The target is spore-associated protein A from Luteipulveratus mongoliensis.

Target sequence: MGVLQPAEAHTASEAIAAGCGSGFKTVTDGHRAVTTPTGAKWGDVYLTYNASTRENCVVTVKTSYHGTASKTLARIAIEGESSFHQDWKAYEHFAAIKVKAGGKCVAYWADIAAPTGTAHAAGGRWDFANCG

Starting minibinder: QTLEELFKKLSEEQKKEFIEVAKKHGDDFNIFMYLILKYAKSEKDYEEYSEVIPQMYFKLKKEGLIQ

All structures and outcomes here came from computational prediction and scoring of the interface, not from measurement.

## Variant 1

N30D+M33R+L37E ranked lower than the starting design. In binder helix 3, Met33 had lain against target Thr36, Pro37 and His120 through Ala122. Arg33 hydrogen-bonded to Thr35 and nearby backbone but left His120 and Ala121. Asp30 lost its hold on target Pro37, which Glu37 now touched. Adding charges around this small, fairly nonpolar patch may have cost more than the hydrogen bonds repaid.

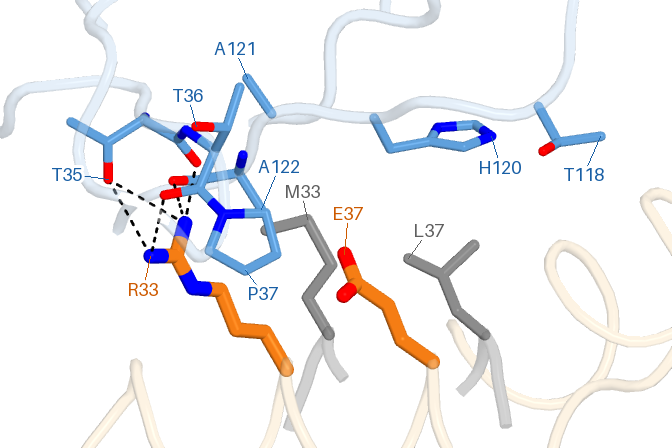
M33R+L37E near target Thr35, Pro37 and Ala122, with old side chains gray, new ones orange and target residues blue. The close-ups each come from a single predicted structure, whose polar contacts are dashed; the text goes by what most predictions agree on, which may be fewer bonds.

## Variant 2

D27G+N30Q left the modelled interaction about as strong, so the starting sequence remained the working design. Binder loop residue Asp27 had packed on target Trp126 and hydrogen-bonded to its backbone, but sat near the like charge of Asp127. Glycine removed both the contacts and the possible repulsion, which may have balanced out. Gln30 traded packing on target Pro37 for a hydrogen bond to Thr35.

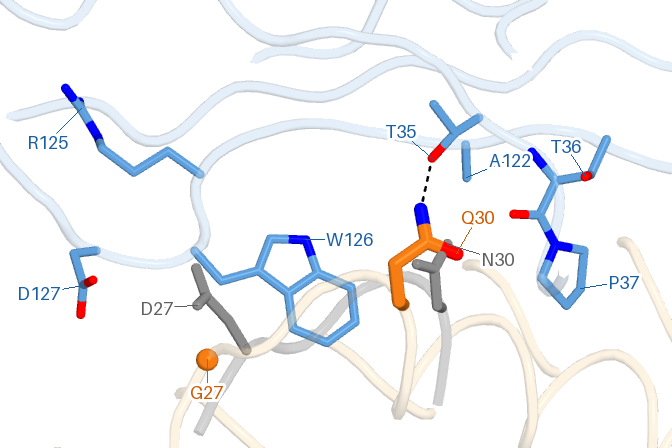
D27G+N30Q beside target Thr35, Pro37, Trp126 and Asp127.

## Variant 3

E43S+E47W was inferior by the score. In binder helix 4, Glu43 had hydrogen-bonded to target His120, while Glu47 formed a salt bridge with Lys71. The short Ser43 only grazed target Thr118. Trp47 spread over target Leu73, Trp88, Asp111 and His120, but that extra packing apparently did not make up for the lost polar pairings.

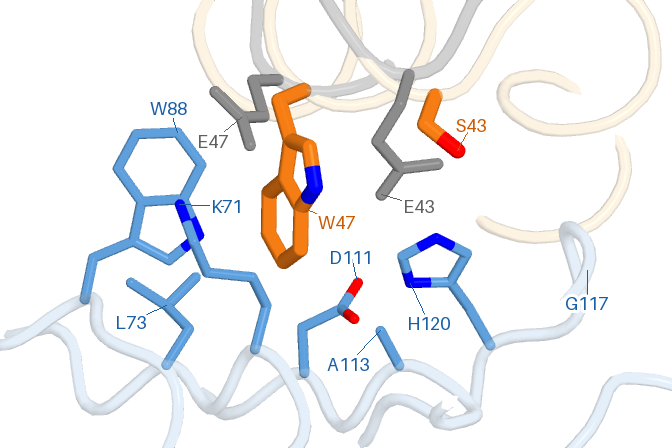
E43S+E47W with target Lys71, Trp88 and His120.

## Variant 4

Y46R+F58W was predicted to diminish binding sharply. Binder Tyr46 had packed on target Asp111 and His120 and hydrogen-bonded to Asp111. Arg46 engaged only His120, despite a charge that might have suited the aspartate. Further along helix 4, Phe58 had sat among target Ala77, Phe84, Ala107, Trp109, Trp126 and Phe128. The larger Trp58 lost Ala107 and exchanged packing on Trp126 for a bond to its backbone. Either mutation could have spoiled a close fit.

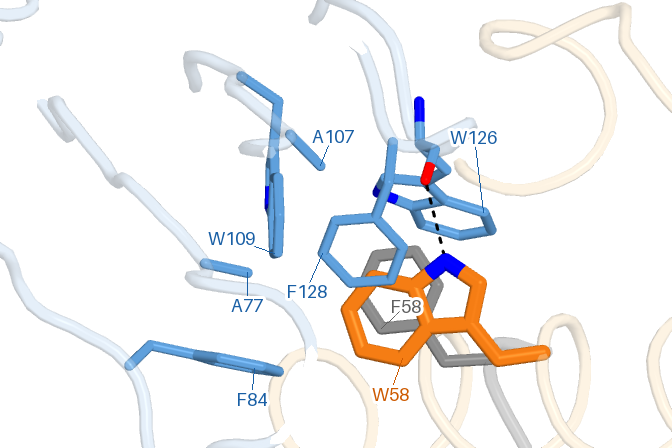
F58W among target Phe84, Trp109, Trp126 and Phe128.

## Variant 5

With P54I+Q55W, the modelled interaction got weaker. Ile54 met the same target rings as Pro54: Phe84, Trp109 and Trp126. Trp55 lay along target Ser82 through Phe84, without Gln55's hydrogen bond to the Ser82 backbone. Binder Ser50 also lost its backbone bond to target Arg75, so the added bulk may have shifted helix 4.

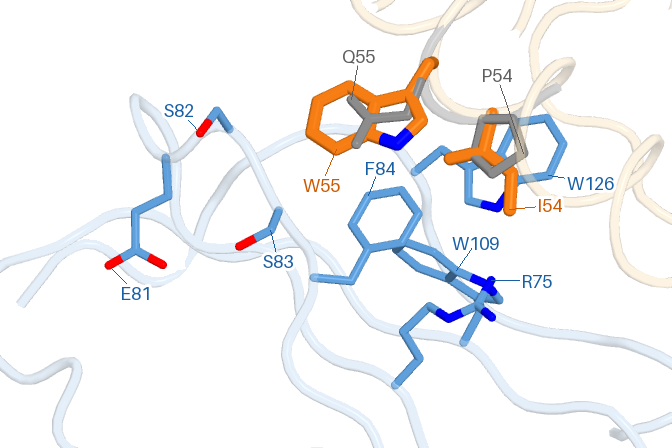
P54I+Q55W against target Ser82, Phe84, Trp109 and Trp126.

## Variant 6

Y46A+K61R ranked below the working design. Arg61 preserved Lys61's salt bridge with target Asp127, whereas Ala46 could not replace the tyrosine's contacts with Asp111 and His120. Binder Met33 also slipped off target Thr36, Pro37 and Ala122. Removing the tyrosine was the likelier cause, though it was not tested alone.

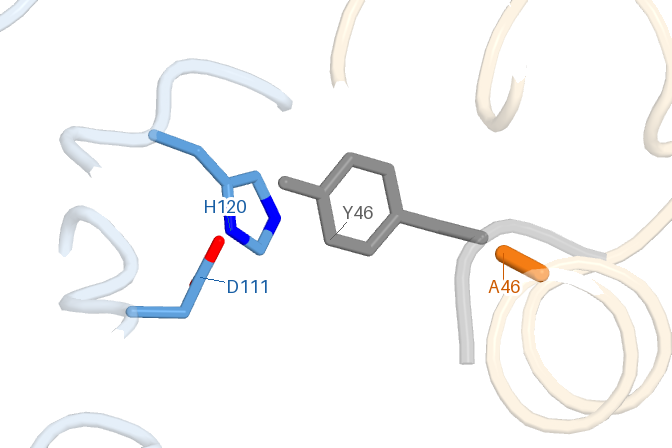
Y46A opposite target Asp111 and His120.

## Variant 7

F32H+M33F was superior by the score and became the working design. His32 packed on target Trp126, as Phe32 had. Phe33 kept methionine's contacts with target Pro37 and His120 through Ala122, losing Thr36. Binder Tyr34 also reached target Pro37, and Glu43 settled against Thr118 and His120. A rigid, flat ring plausibly suited these small residues better than flexible methionine, although His32 may have contributed too.

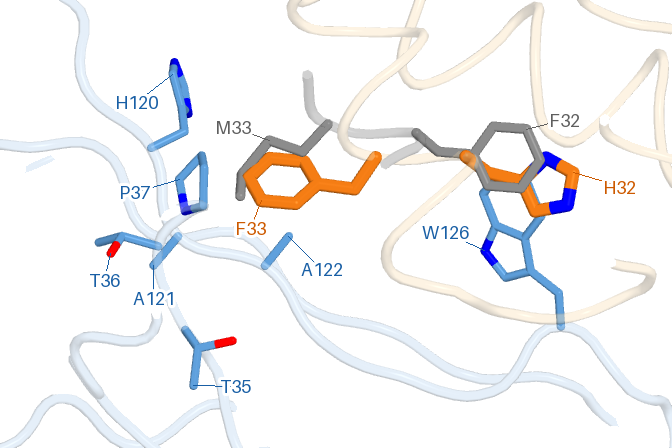
F32H+M33F with target Pro37, His120, Ala122 and Trp126.

## Variant 8

S50E+P54A+F58I ranked far lower. Glu50 formed a salt bridge with target Arg75 in place of serine's backbone bond. However, Ala54 and Ile58 both lost target Trp109, and Ile58 also lost Ala77. The smaller side chains probably left the target's aromatic cluster underfilled, outweighing any benefit from the new charge pair.

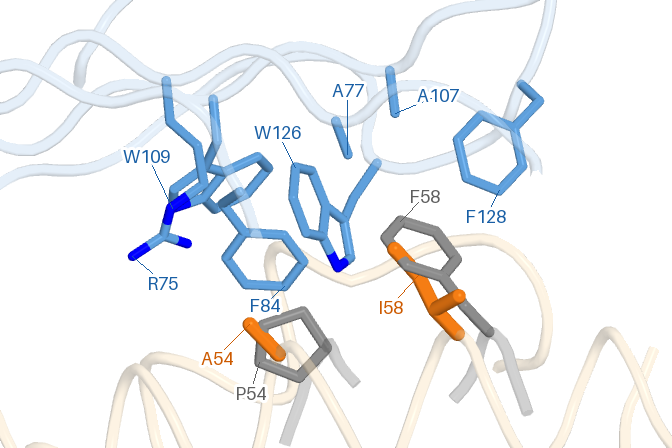
P54A+F58I facing target Phe84, Trp109 and Trp126.

## Variant 9

F33Y+Y46I+F58D was far inferior by the score. The complex could not be modelled reliably, so its new contacts were unknown. Chemically, Asp58 put a charge where phenylalanine had nestled among target aromatics, and Ile46 lacked the hydroxyl for bonding to target Asp111. Both were plausible causes, and the effect of Tyr33 could not be separated.

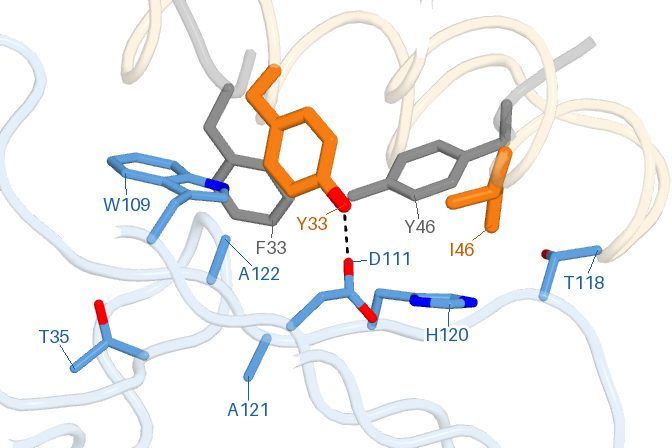
F33Y+Y46I near target Asp111, His120 and Ala122.

## Variant 10

The modelled interaction became much weaker with F29S+P54V. In helix 3, Phe29 had covered target Trp109, Ala122, Gly123, Gly124 and Trp126, whereas Ser29 touched only Ala122. Glycines leave a strand's backbone open for a large side chain to lie on, and serine was probably too small to use that surface. Val54 retained proline's partners, though it could still have altered the fit.

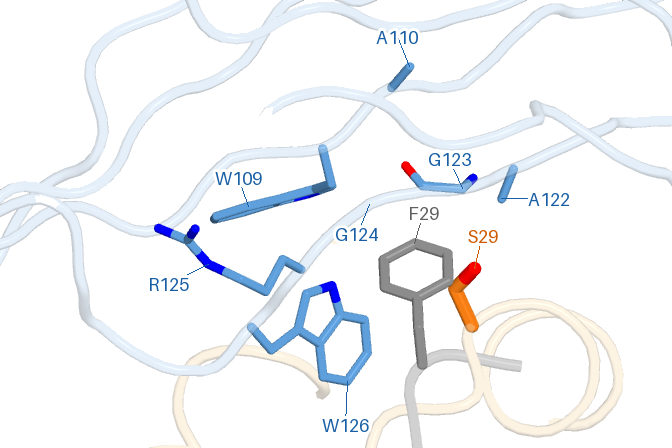
F29S over target Trp109, Gly123, Gly124 and Trp126.

## Variant 11

For F29Y+E47L+E51W, predicted binding diminished greatly. Tyr29 hydrogen-bonded to the backbone of target Ala122 and Gly123 but lost Gly124. Leu47 kept target Trp88 while giving up the Lys71 salt bridge, and Trp51 added Ser83 to glutamate's contact with Phe84. A poorly accommodated hydroxyl or the missing salt bridge might have mattered, but the contacts did not clearly explain so large a drop.

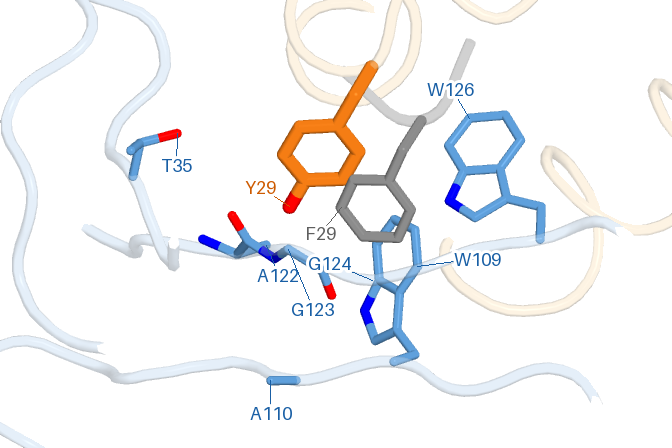
F29Y beside target Trp109, Ala122, Gly123 and Trp126.

## Variant 12

F29I+F33Y ranked about level with the working design and was not carried forward. Ile29 covered much of phenylalanine's old site, losing target Ala122 and gaining Arg125. Tyr33 moved from target Pro37 and His120 toward Asp111, Trp126 and Trp109, hydrogen-bonding to the last. This suggested that position 29 could do without a ring, at least with Tyr33 alongside.

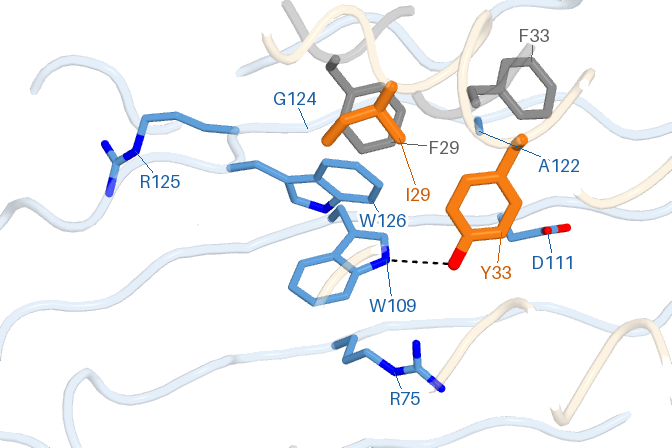
F29I+F33Y with target Trp109, Asp111, Gly124 and Trp126.

## Variant 13

F33Y+F58W was predicted to diminish binding. Tyr33 again moved toward target Trp109, this time hydrogen-bonding to Asp111, and binder Glu43 lost its bond to His120. Trp58 kept all of phenylalanine's partners and added a bond to the target Trp126 backbone. Both variants containing Trp58 fared worse, hinting that it was too bulky, but Tyr33 without Ile29 might also have been responsible.

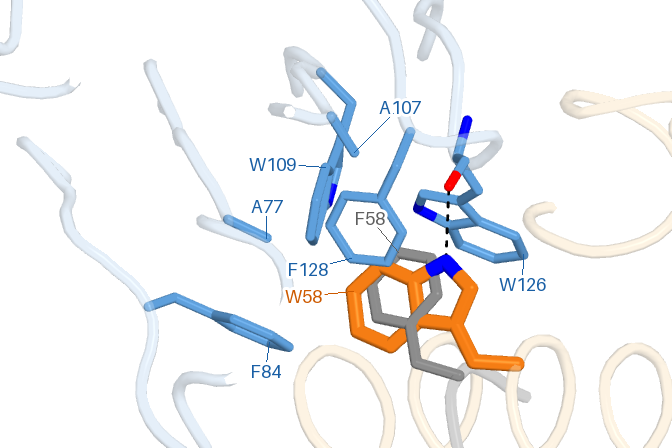
F58W surrounded by target Ala77, Phe84, Trp109, Trp126 and Phe128.

## Variant 14

E43N+Y46N+E47D ranked much lower, and no dependable binding arrangement emerged. All three mutations shortened helix 4 side chains that had reached target His120, Asp111 or Lys71. The replacements stayed polar but may have fallen short of those partners. Asparagine and aspartate also tend to favor helices less.

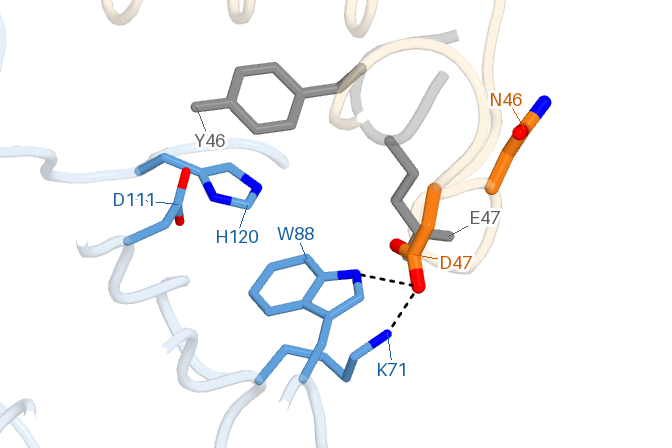
Y46N+E47D near target Lys71, Trp88, Asp111 and His120.

## Variant 15

F7L+D27S+Q55K was predicted to boost binding and was adopted as the working design. Ser27 stayed on target Trp126 and hydrogen-bonded to Asp127, replacing a like-charge pairing. Unlike the earlier glycine, it removed the charge while keeping contact, a plausible source of the gain. Lys55 still packed on target Phe84 but lost the Ser82 backbone bond. Position 7, in helix 1, had no consistent target contact before or after, though an indirect effect remained possible.

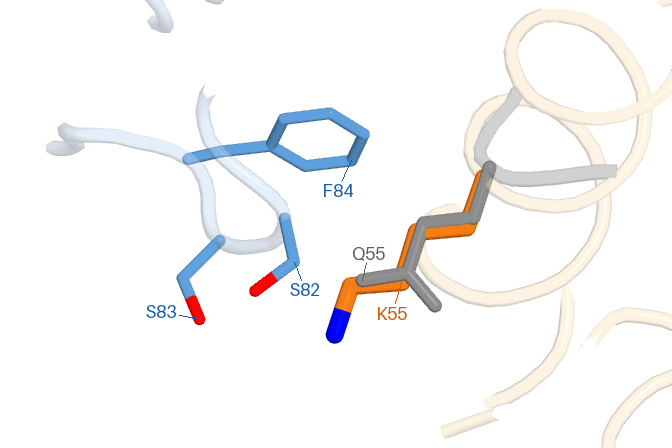
Q55K alongside target Ser82, Ser83 and Phe84.

## Variant 16

H32F+F33K+V52I made the modelled interaction far weaker. Phe32 packed on target Trp126 as histidine had, and position 52 stayed clear of the target. Much like Arg33 earlier, Lys33 hydrogen-bonded to target Thr35 and nearby backbone while abandoning His120 and Ala121. The resemblance suggested that a positive charge was a poor substitute for hydrophobic packing here.

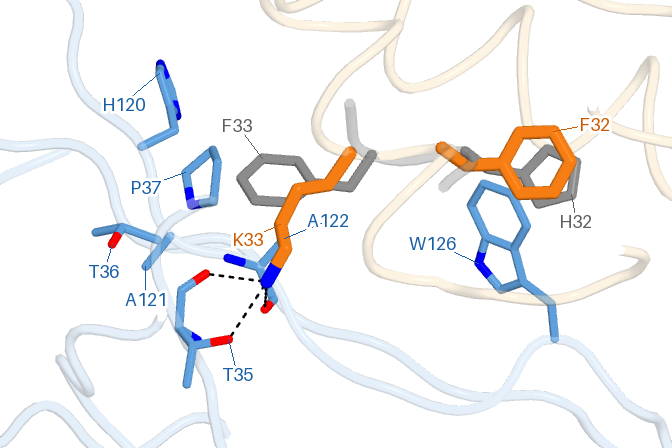
H32F+F33K with target Thr35, Pro37, His120, Ala122 and Trp126.

## What the predictions favored

The best design was variant 15, carrying F7L+D27S+F32H+M33F+Q55K. It ranked higher than the start, and its interface was predicted with confidence.

Final sequence: QTLEELLKKLSEEQKKEFIEVAKKHGSDFNIHFYLILKYAKSEKDYEEYSEVIPKMYFKLKKEGLIQ

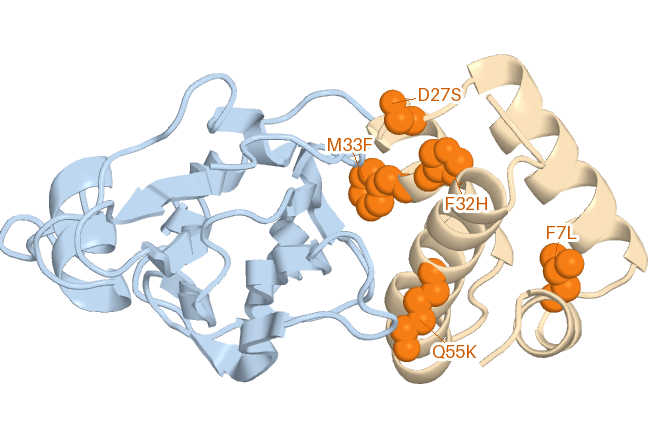
The whole final complex, with the target pale blue, the binder pale orange and side chains that differ from the start as orange spheres.

Mutations always came in groups, so the preferences at single positions were inferences. The predictions favored a hydrophobic core built from binder helices 3 and 4. Position 29 called for a sizeable nonpolar side chain over target Gly123 and Gly124: phenylalanine, or isoleucine when paired with Tyr33. Phenylalanine suited position 33, against target Pro37 and His120 through Ala122. Pro54 and Phe58 fitted the target's cluster of Phe84, Trp109, Trp126 and Phe128, and no variant replacing either kept pace. Binder His32, Ile53 and Tyr57 added packing on target Trp126.

Around that core, the predictions favored polar side chains with enough reach: binder Glu43 to target His120, Tyr46 to Asp111, and Glu47 to Lys71. At binder position 27, they favored a small, neutral hydrogen-bond donor facing target Asp127.

The predictions argued against positive charge at binder position 33, serine at 29, shortening 43, 46 or 47, and a smaller, larger or charged residue at 58. New hydrogen bonds and salt bridges repeatedly appeared in lower-ranked variants, so they were not a good reason to give up close hydrophobic packing.